# Nanobody design against a Planctomycetaceae STAS domain protein

Target, a STAS domain protein from Planctomycetaceae: MPVAPQITNLDQATVVALGPDYKNITEEIVGSASNVLMTAAANEQPNLVLDFADIEFFGSSFIEVLFRVWKRLQQRGGRFALANVSTYCHEVLKTTHLDSIWPVCATVDDAARVLKTPV

Starting nanobody, numbered sequentially along the chain: QVQLQESGGGVVGPGGSLRLACAFSGRTDSILVAAWFRQTPGEERDFVAAIAWKSGGTSYGDFVEGRFTITRDNAKNTVNLQMNFLKPEDTADYYCAALEFGSPGLVYDYWGQGTQVTVSS

The two are predicted to dock like this:
């Protein structure tokens, strides 16, 4: 059975976990990932954490989605952080020079704590 | 399929300003990220700035420290780097680059020829 994406509300952030169907974010599913994230970015809570626990691979189109989500959050005074990023996915962010744009944290709780702290 | 050409380099005194432009020709609908890099002879290429082609989100190298601004001009099909408060250590060849959608590699595949920036002390 497919597991639907989960949107969880913490005090300091909306948390999105896309689930095991998004293990490899290909061109076929990047649109649905974008829809989930943009819906979460419209939440009353403007801070958002993307939980990468189930994500093992993503292509260039998903990077554009991350930028779009981030811009939407900024327009609402919110922040964006990534949690549970695998070694491979983290290397992709480093090679594209995008690893310093958003906090990359070991856990969802760490990411939420970082987003609570003023920059 | 896409070609990049830099312009705007030159010689300026410390504290001065320059504006670099990267003109894109060909098909730009597949571009994900446009970026600027710089290189001095004998050294590794340094990341300067990047802009997401469609969304406009930006990223900067640590050494920029708020002095440079990357923008995209949709009408002219250019990506510009406004460089303020230039220092002698900013002297380098500046290159624009592009990362394309759908490539199995997530590397910058398209590069310009470079434009020299010299900040005289």

All structures and binding changes here are computed predictions, and none is a laboratory measurement.

## 1. p.Ala52Gly and p.Leu106Glu

Built from the starting sequence, which is the first baseline, the p.Ala52Gly and p.Leu106Glu design is predicted to be the weaker binder. It removes a methyl group from CDR2 and puts a charge in CDR3. Neither sequence docks convincingly, so contacts cannot explain the difference.

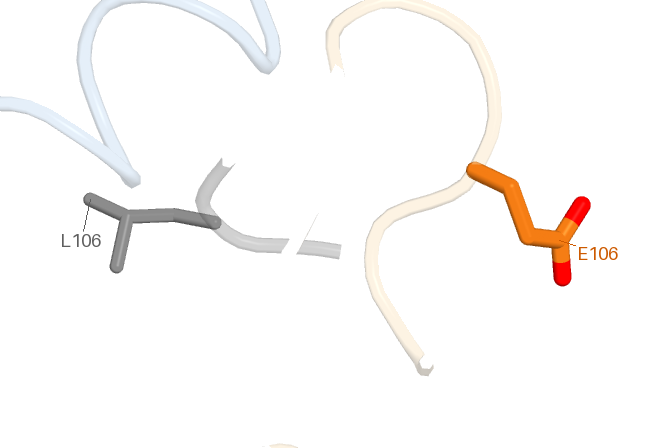
p.Leu106Glu with the old binder laid onto the new pose, old side chain gray and new orange; target residues, blue in the close-ups, are too distant to appear. In every panel, a dashed line is a polar contact in that particular model; the text goes by what most predictions agree on, which may be fewer bonds.

## 2. p.Lys54Ser and p.Leu106Lys

After p.Lys54Ser and p.Leu106Lys, the binder is expected to lose affinity relative to the baseline. A positive charge leaves CDR2 and another enters CDR3. Again there is no reliable placement to interpret.

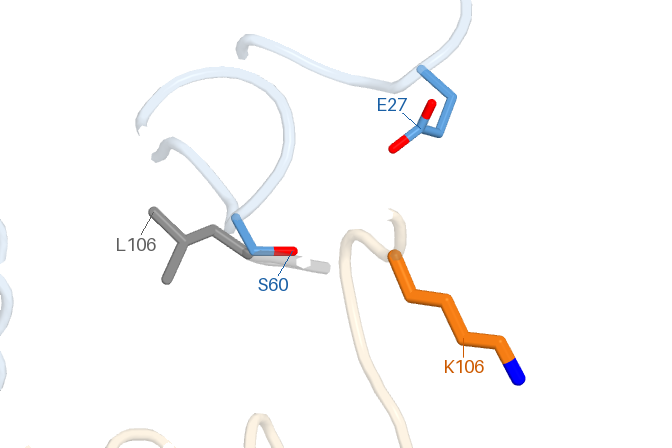
p.Leu106Lys, with the old binder laid onto the new pose, beside target Glu27 and Ser60.

## 3. p.Asp29Ser and p.Leu32Asn

Here p.Asp29Ser and p.Leu32Asn, both in CDR1, raise predicted binding sharply. The nanobody now settles into a defined pose, where its Asn32 hydrogen-bonds to target Ser60 and Ser61 and rests against Ser60. A small amide plausibly suits these polar helix residues better than leucine does. Binder Ser29 has no consistent contact, but losing the aspartate's charge could also matter. Both mutations enter the baseline.

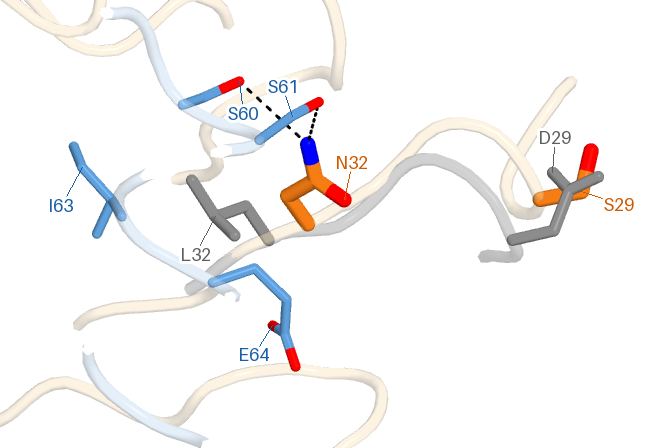
p.Leu32Asn and p.Asp29Ser, with target Ser60, Ser61, Ile63 and Glu64.

## 4. p.Ser59Arg and p.Pro104Ser

The sequence containing p.Ser59Arg and p.Pro104Ser is predicted to bind much more loosely. In the baseline, CDR2 Ser59 lies against target Phe67 and hydrogen-bonds to the Thr96 backbone, while CDR3 Pro104 only grazes the target. The new design has no dependable pose. Arginine may be too large for its site, or CDR3 may miss proline's rigidity.

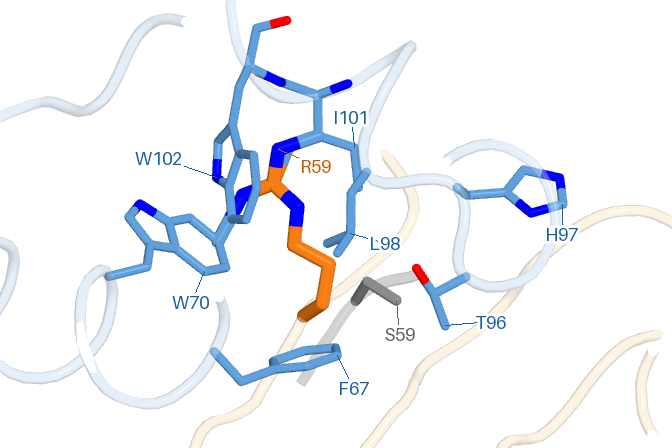
p.Ser59Arg, with target Phe67, Trp70, Thr96 and Ile101.

## 5. p.Glu100Phe

Predicted binding after p.Glu100Phe is far worse than that of the baseline. CDR3 Glu100 hydrogen-bonds to target Ser60 through its own backbone, and with phenylalanine the docking becomes uncertain. Phenylalanine offers the same backbone groups, so this contact does not explain the loss.

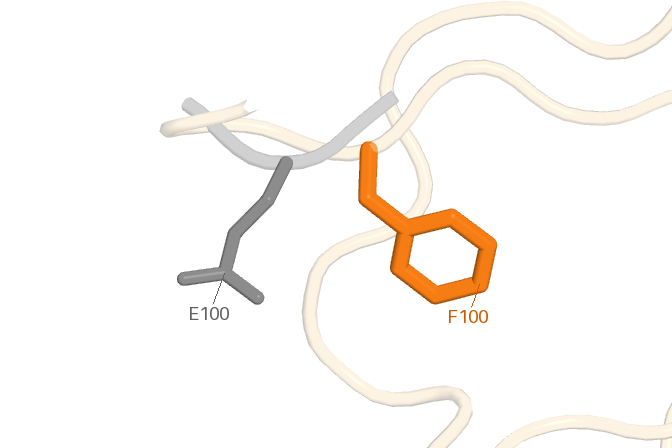
p.Glu100Phe, with no target residue near enough to draw.

## 6. p.Ser55Lys

The p.Ser55Lys design is modelled as a much weaker binder than the baseline. CDR2 Ser55 sits against a target helix: its backbone hydrogen-bonds to Glu64 and Lys71, its hydroxyl bonds to Glu64, and it packs against Arg68. With lysine, no clear pose remains. A long, charged side chain probably fits poorly where the loop approaches so closely.

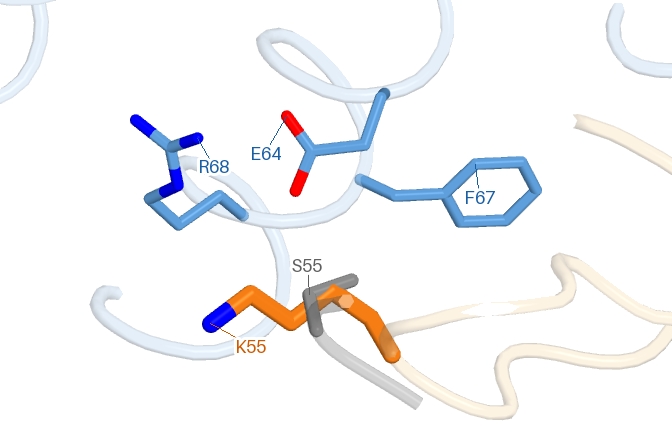
p.Ser55Lys, with target Glu64, Phe67 and Arg68.

## 7. p.Gly57Arg and p.Ser103Glu

After p.Gly57Arg and p.Ser103Glu, a large loss in affinity is expected. In the baseline, CDR2 Gly57 brushes target Phe67 and Lys71, and CDR3 Ser103 shares a backbone-to-backbone hydrogen bond with target Ser60. The design cannot be placed reliably. Both mutations add bulk and charge close to the target, and either could be responsible.

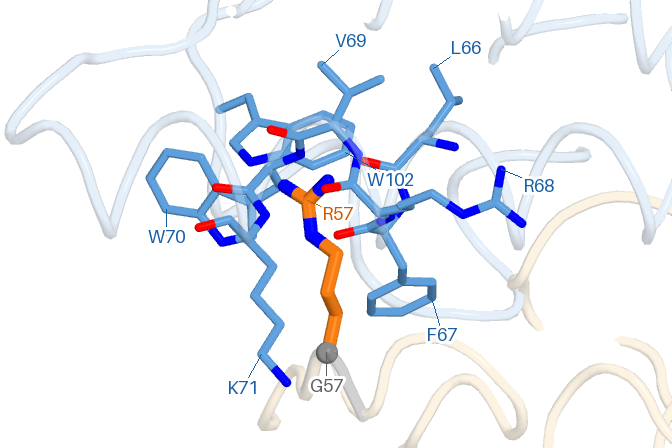
p.Gly57Arg laid onto the earlier design's pose, with target Phe67, Arg68, Trp70 and Lys71.

## 8. p.Thr58Gly and p.Leu99Asn

Here p.Thr58Gly and p.Leu99Asn lower predicted binding greatly. CDR2 Thr58 lightly touches target Phe67 and Ile101, and CDR3 Leu99 packs against target Ser60, but the mutant has no settled pose. Glycine may loosen CDR2 and asparagine gives up nonpolar surface, though their effects cannot be separated.

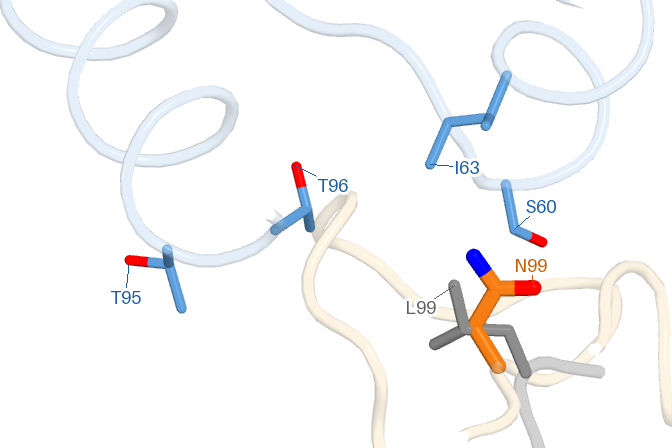
p.Leu99Asn, with target Ser60, Ile63, Thr95 and Thr96.

## 9. p.Ser59Asn and p.Leu106Phe

The sequence containing p.Ser59Asn and p.Leu106Phe is expected to bind far less tightly. It replaces the serine next to target Phe67 and Thr96, along with the CDR3 leucine that lies against target Tyr88, Glu91 and Val92. No trustworthy pose results. Each mutation keeps roughly the original polarity while adding size, which suggests crowding at one site or both.

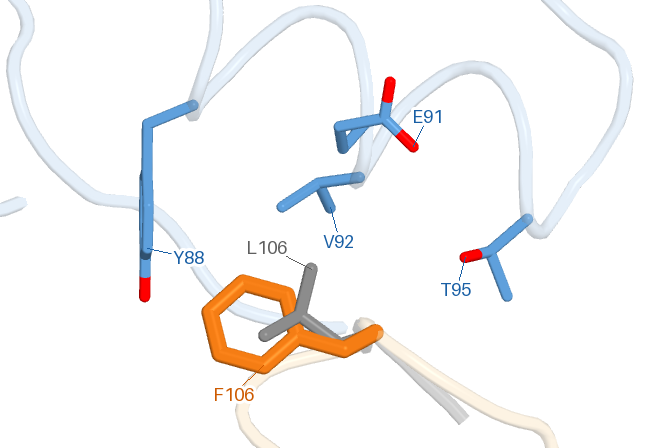
p.Leu106Phe, with target Tyr88, Glu91, Val92 and Thr95.

## 10. p.Gly56Glu and p.Ser59Gly

Predicted binding after p.Gly56Glu and p.Ser59Gly, both in CDR2, is better than that of the baseline. Binder Glu56 only skims target Lys71, as the glycine did, although their opposite charges may help. Binder Gly59 gives up the bond to target Thr96 and lightly touches Phe67, Trp70 and Ile101.

The pose shifts, bringing framework Phe37 against target His97 and framework Phe47 against target Ser100. Binder Asn32 trades its earlier contacts for a hydrogen bond to the target's Ser60 backbone. Removing the serine side chain may let the framework approach, but neither mutation is tested alone. Both join the baseline.

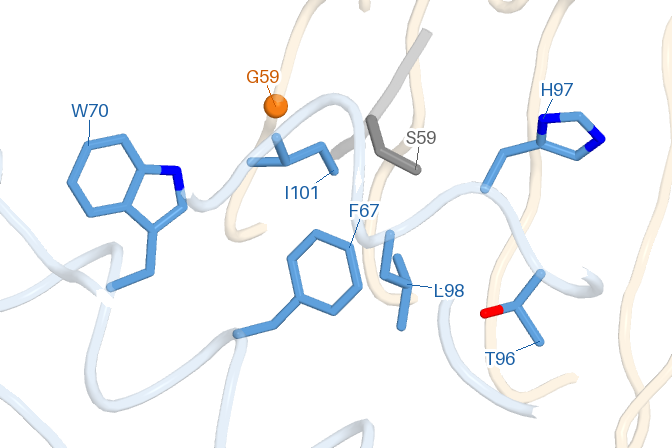
p.Ser59Gly, with target Phe67, Trp70, Thr96, His97 and Ile101.

## 11. p.Phe101His

Built from this baseline, the p.Phe101His design is predicted to be the weaker binder. CDR3 Phe101 packs against target Ser61 and Glu64, whereas histidine hydrogen-bonds to Glu27 and Ser61. Other bonds to target Ser60 and Glu64 rearrange, and the hydroxyl of binder Ser55 loses Glu64. The larger, nonpolar ring seems worth more here than new hydrogen bonds, which must compete with water.

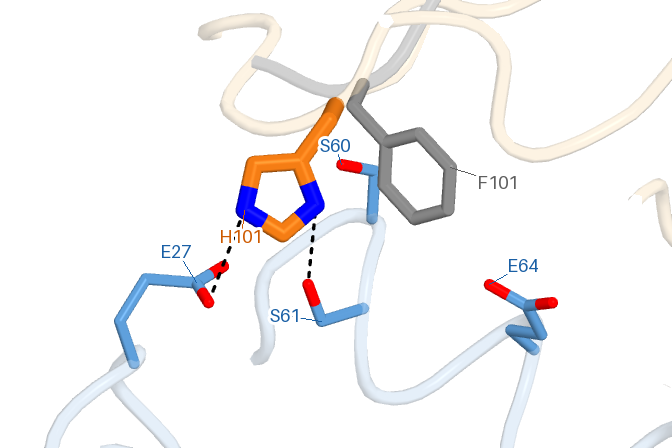
p.Phe101His, with target Glu27, Ser60, Ser61 and Glu64.

## 12. p.Asn32Val and p.Gly57Phe

After p.Asn32Val and p.Gly57Phe, the binder is expected to lose much of its affinity, and its placement becomes uncertain. Valine cannot make Asn32's side-chain bond to the target's Ser60 backbone. Phenylalanine adds a ring where Gly57 passes target Phe67 and Lys71. Either could be costly, echoing the leucine at binder position 32 in the starting sequence and the arginine at 57 in design 7.

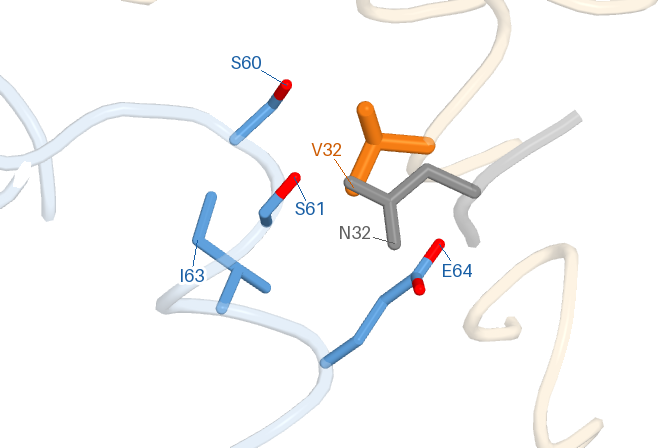
p.Asn32Val, with target Ser60, Ser61, Ile63 and Glu64.

## 13. p.Val33Thr and p.Gly59Ser

Here p.Val33Thr and p.Gly59Ser lower predicted binding substantially. CDR1 Val33 packs against target Phe67, while the more polar threonine merely brushes Ile63 and Thr96. The restored binder Ser59 bonds to the target's Thr96 backbone again and packs against Ile101.

The pose moves, and despite new contacts with target Ser60 and Glu27, framework Phe37 and Phe47 come away from target His97, Ser100 and Ile101. This fits the idea that glycine allows the framework to engage, although threonine may share the blame.

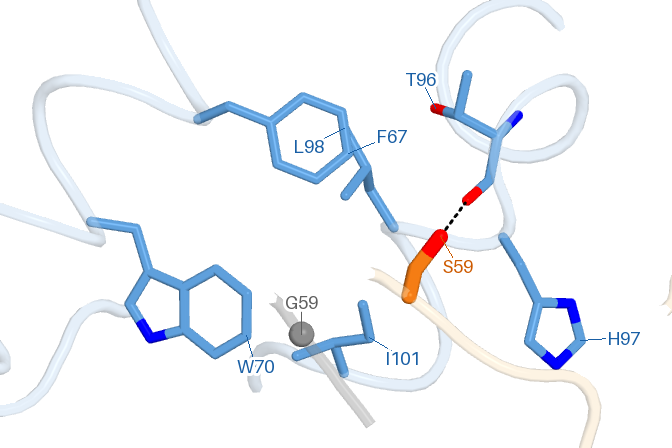
p.Gly59Ser, with target Phe67, Trp70, Thr96, His97 and Ile101.

## 14. p.Leu106Gln and p.Tyr108Ser

The sequence containing p.Leu106Gln and p.Tyr108Ser is modelled as binding much more loosely. In the baseline, Leu106 nestles against target Phe58, Gly59, Ser60 and Val92, and Tyr108 covers target Thr96 and bonds to its backbone. The mutant lacks a credible pose. Glutamine is polar for that largely nonpolar patch, and serine is probably too short to replace tyrosine.

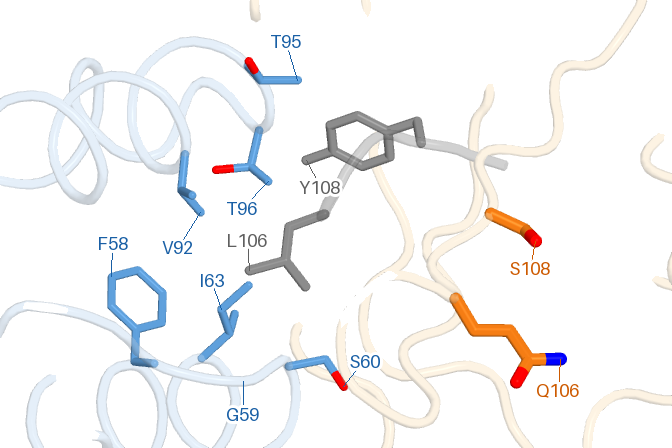
p.Leu106Gln and p.Tyr108Ser laid onto the earlier design's pose, with target Phe58, Gly59, Ser60, Val92 and Thr96.

## 15. p.Thr58Leu

Predicted binding after p.Thr58Leu is far worse than that of the baseline. The backbone at this CDR2 position bonds to target Trp70 with either residue, so the local contact does not explain the result. The changes appear in CDR3, where binder Glu100 and Ser103 gain backbone bonds to target Ser60, but Leu106 leaves target Phe58, Gly59 and Ser60. That lost packing may outweigh the added bonds.

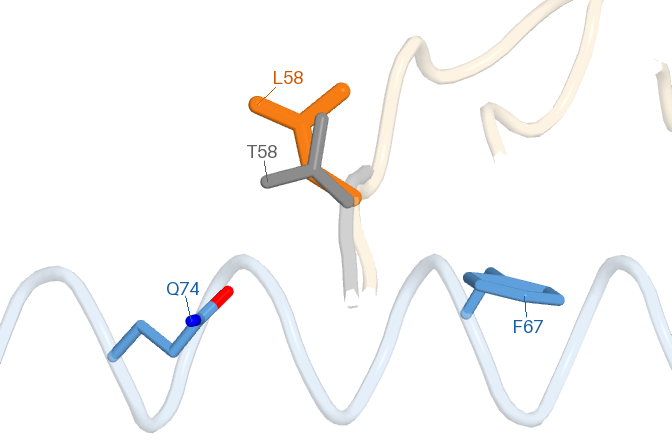
p.Thr58Leu, with target Phe67 and Gln74.

## 16. p.Val33Asn and p.Leu106Arg

The p.Val33Asn and p.Leu106Arg design is predicted to be much weaker than the baseline. It takes valine away from target Phe67 and leucine away from the patch around target Phe58 and Val92, and no stable placement emerges. Burying an amide or a charge against these nonpolar surfaces is likely to be costly.

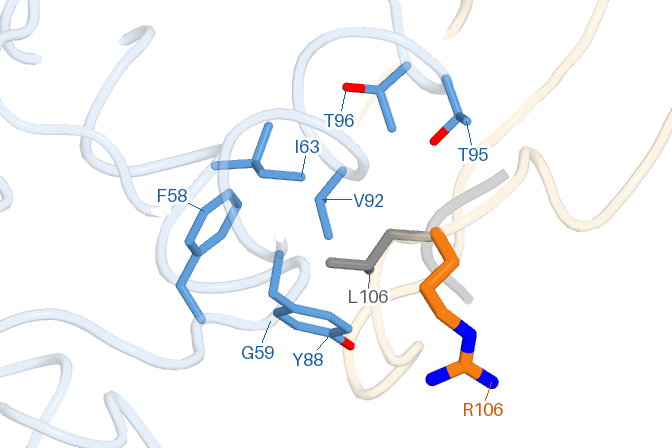
p.Leu106Arg, with target Phe58, Gly59, Ile63, Tyr88 and Val92.

## 17. p.Ser55Glu and p.Leu106His

After p.Ser55Glu and p.Leu106His, a large drop in affinity is expected. Binder Glu55 loses serine's hydrogen bonds and sits near target Glu64, where like charges should repel. Of leucine's partners, His106 keeps only target Val92. Binder Asn32, Thr58 and Phe101 also lose their respective contacts with target Ser60, Trp70 and Ser61. Both mutations offer plausible causes.

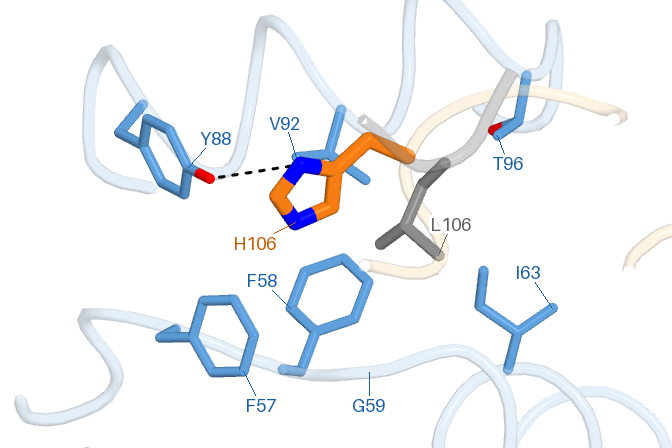
p.Leu106His, with target Phe58, Gly59, Ile63, Tyr88 and Val92.

## 18. p.Glu100Phe

Here p.Glu100Phe raises predicted binding. Both glutamate and phenylalanine make only glancing contact with target Ser60. Neighboring binder Leu99 gains packing against target Thr96, while binder Ser55 loses its bonds to target Glu64. The benefit therefore looks indirect, perhaps through the shape of CDR3.

The same mutation is strongly unfavorable in design 5, before the CDR2 changes and the shift in pose, so its effect depends on the background. It now joins the baseline.

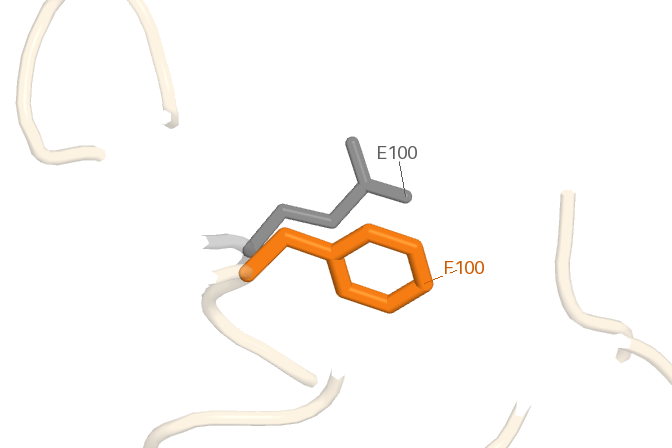
p.Glu100Phe, with no target residue within drawing distance.

## 19. p.Val33Leu and p.Thr58Leu

The sequence containing p.Val33Leu and p.Thr58Leu is predicted to bind far more loosely. Binder Leu33 still packs against target Phe67, but Leu58 loses the backbone bond to target Trp70 and only skims Phe67, Trp70 and Gln74. Since p.Thr58Leu is costly alone in design 15, it is the likelier cause, and the effect of p.Val33Leu stays unresolved.

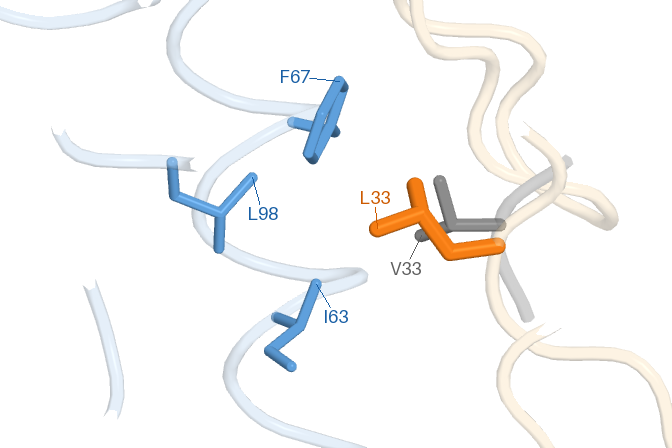
p.Val33Leu, with target Ile63, Phe67 and Leu98.

## What the target wants

Design 18 is the best overall, with a confidently modelled interface and far better predicted binding than the start. It carries p.Asp29Ser, p.Leu32Asn, p.Gly56Glu, p.Ser59Gly and p.Glu100Phe.

Final sequence: QVQLQESGGGVVGPGGSLRLACAFSGRTSSINVAAWFRQTPGEERDFVAAIAWKSEGTGYGDFVEGRFTITRDNAKNTVNLQMNFLKPEDTADYYCAALFFGSPGLVYDYWGQGTQVTVSS

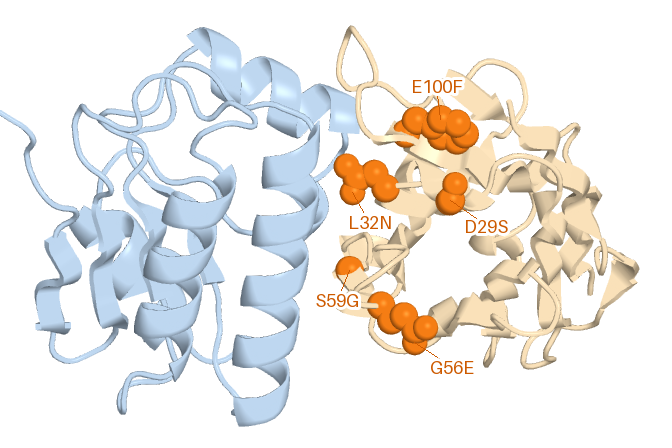
The final complex, with the target pale blue, the binder pale orange and side chains that differ from the start as orange spheres.

Along the target helix running from Ser60 to Gln74, the predictions favor a polar Asn32 bonding to the Ser60 backbone, compact Val33 and Ala52 against Phe67, and aromatic Phe101 over Ser61 and Glu64. They favor small CDR2 residues, with Ser55 against target Arg68 and Lys71, glycine at binder position 57, and Thr58 bonding through its backbone to target Trp70. Binder Gly59, paired with Glu56, accompanies the pose in which framework Phe37 and Phe47 cover target His97, Ser100 and Ile101.

In CDR3, the predictions favor aliphatic Leu106 against target Phe58, Gly59, Ser60, Ile63 and Val92. Binder Val107 meets target Thr95, Leu99 and Tyr108 meet Thr96, and the Gly102 backbone bonds to target Ser60. Binder Phe100 helps only in the later background.

The predictions disfavor long, charged residues at binder position 55, leucine at 58 and histidine at 101. Bulk at 57 or 59 and replacements for Val33 or Leu106 also look unfavorable, though that evidence comes from paired mutations. Overall, they favor preserving close packing over trading it for extra hydrogen bonds.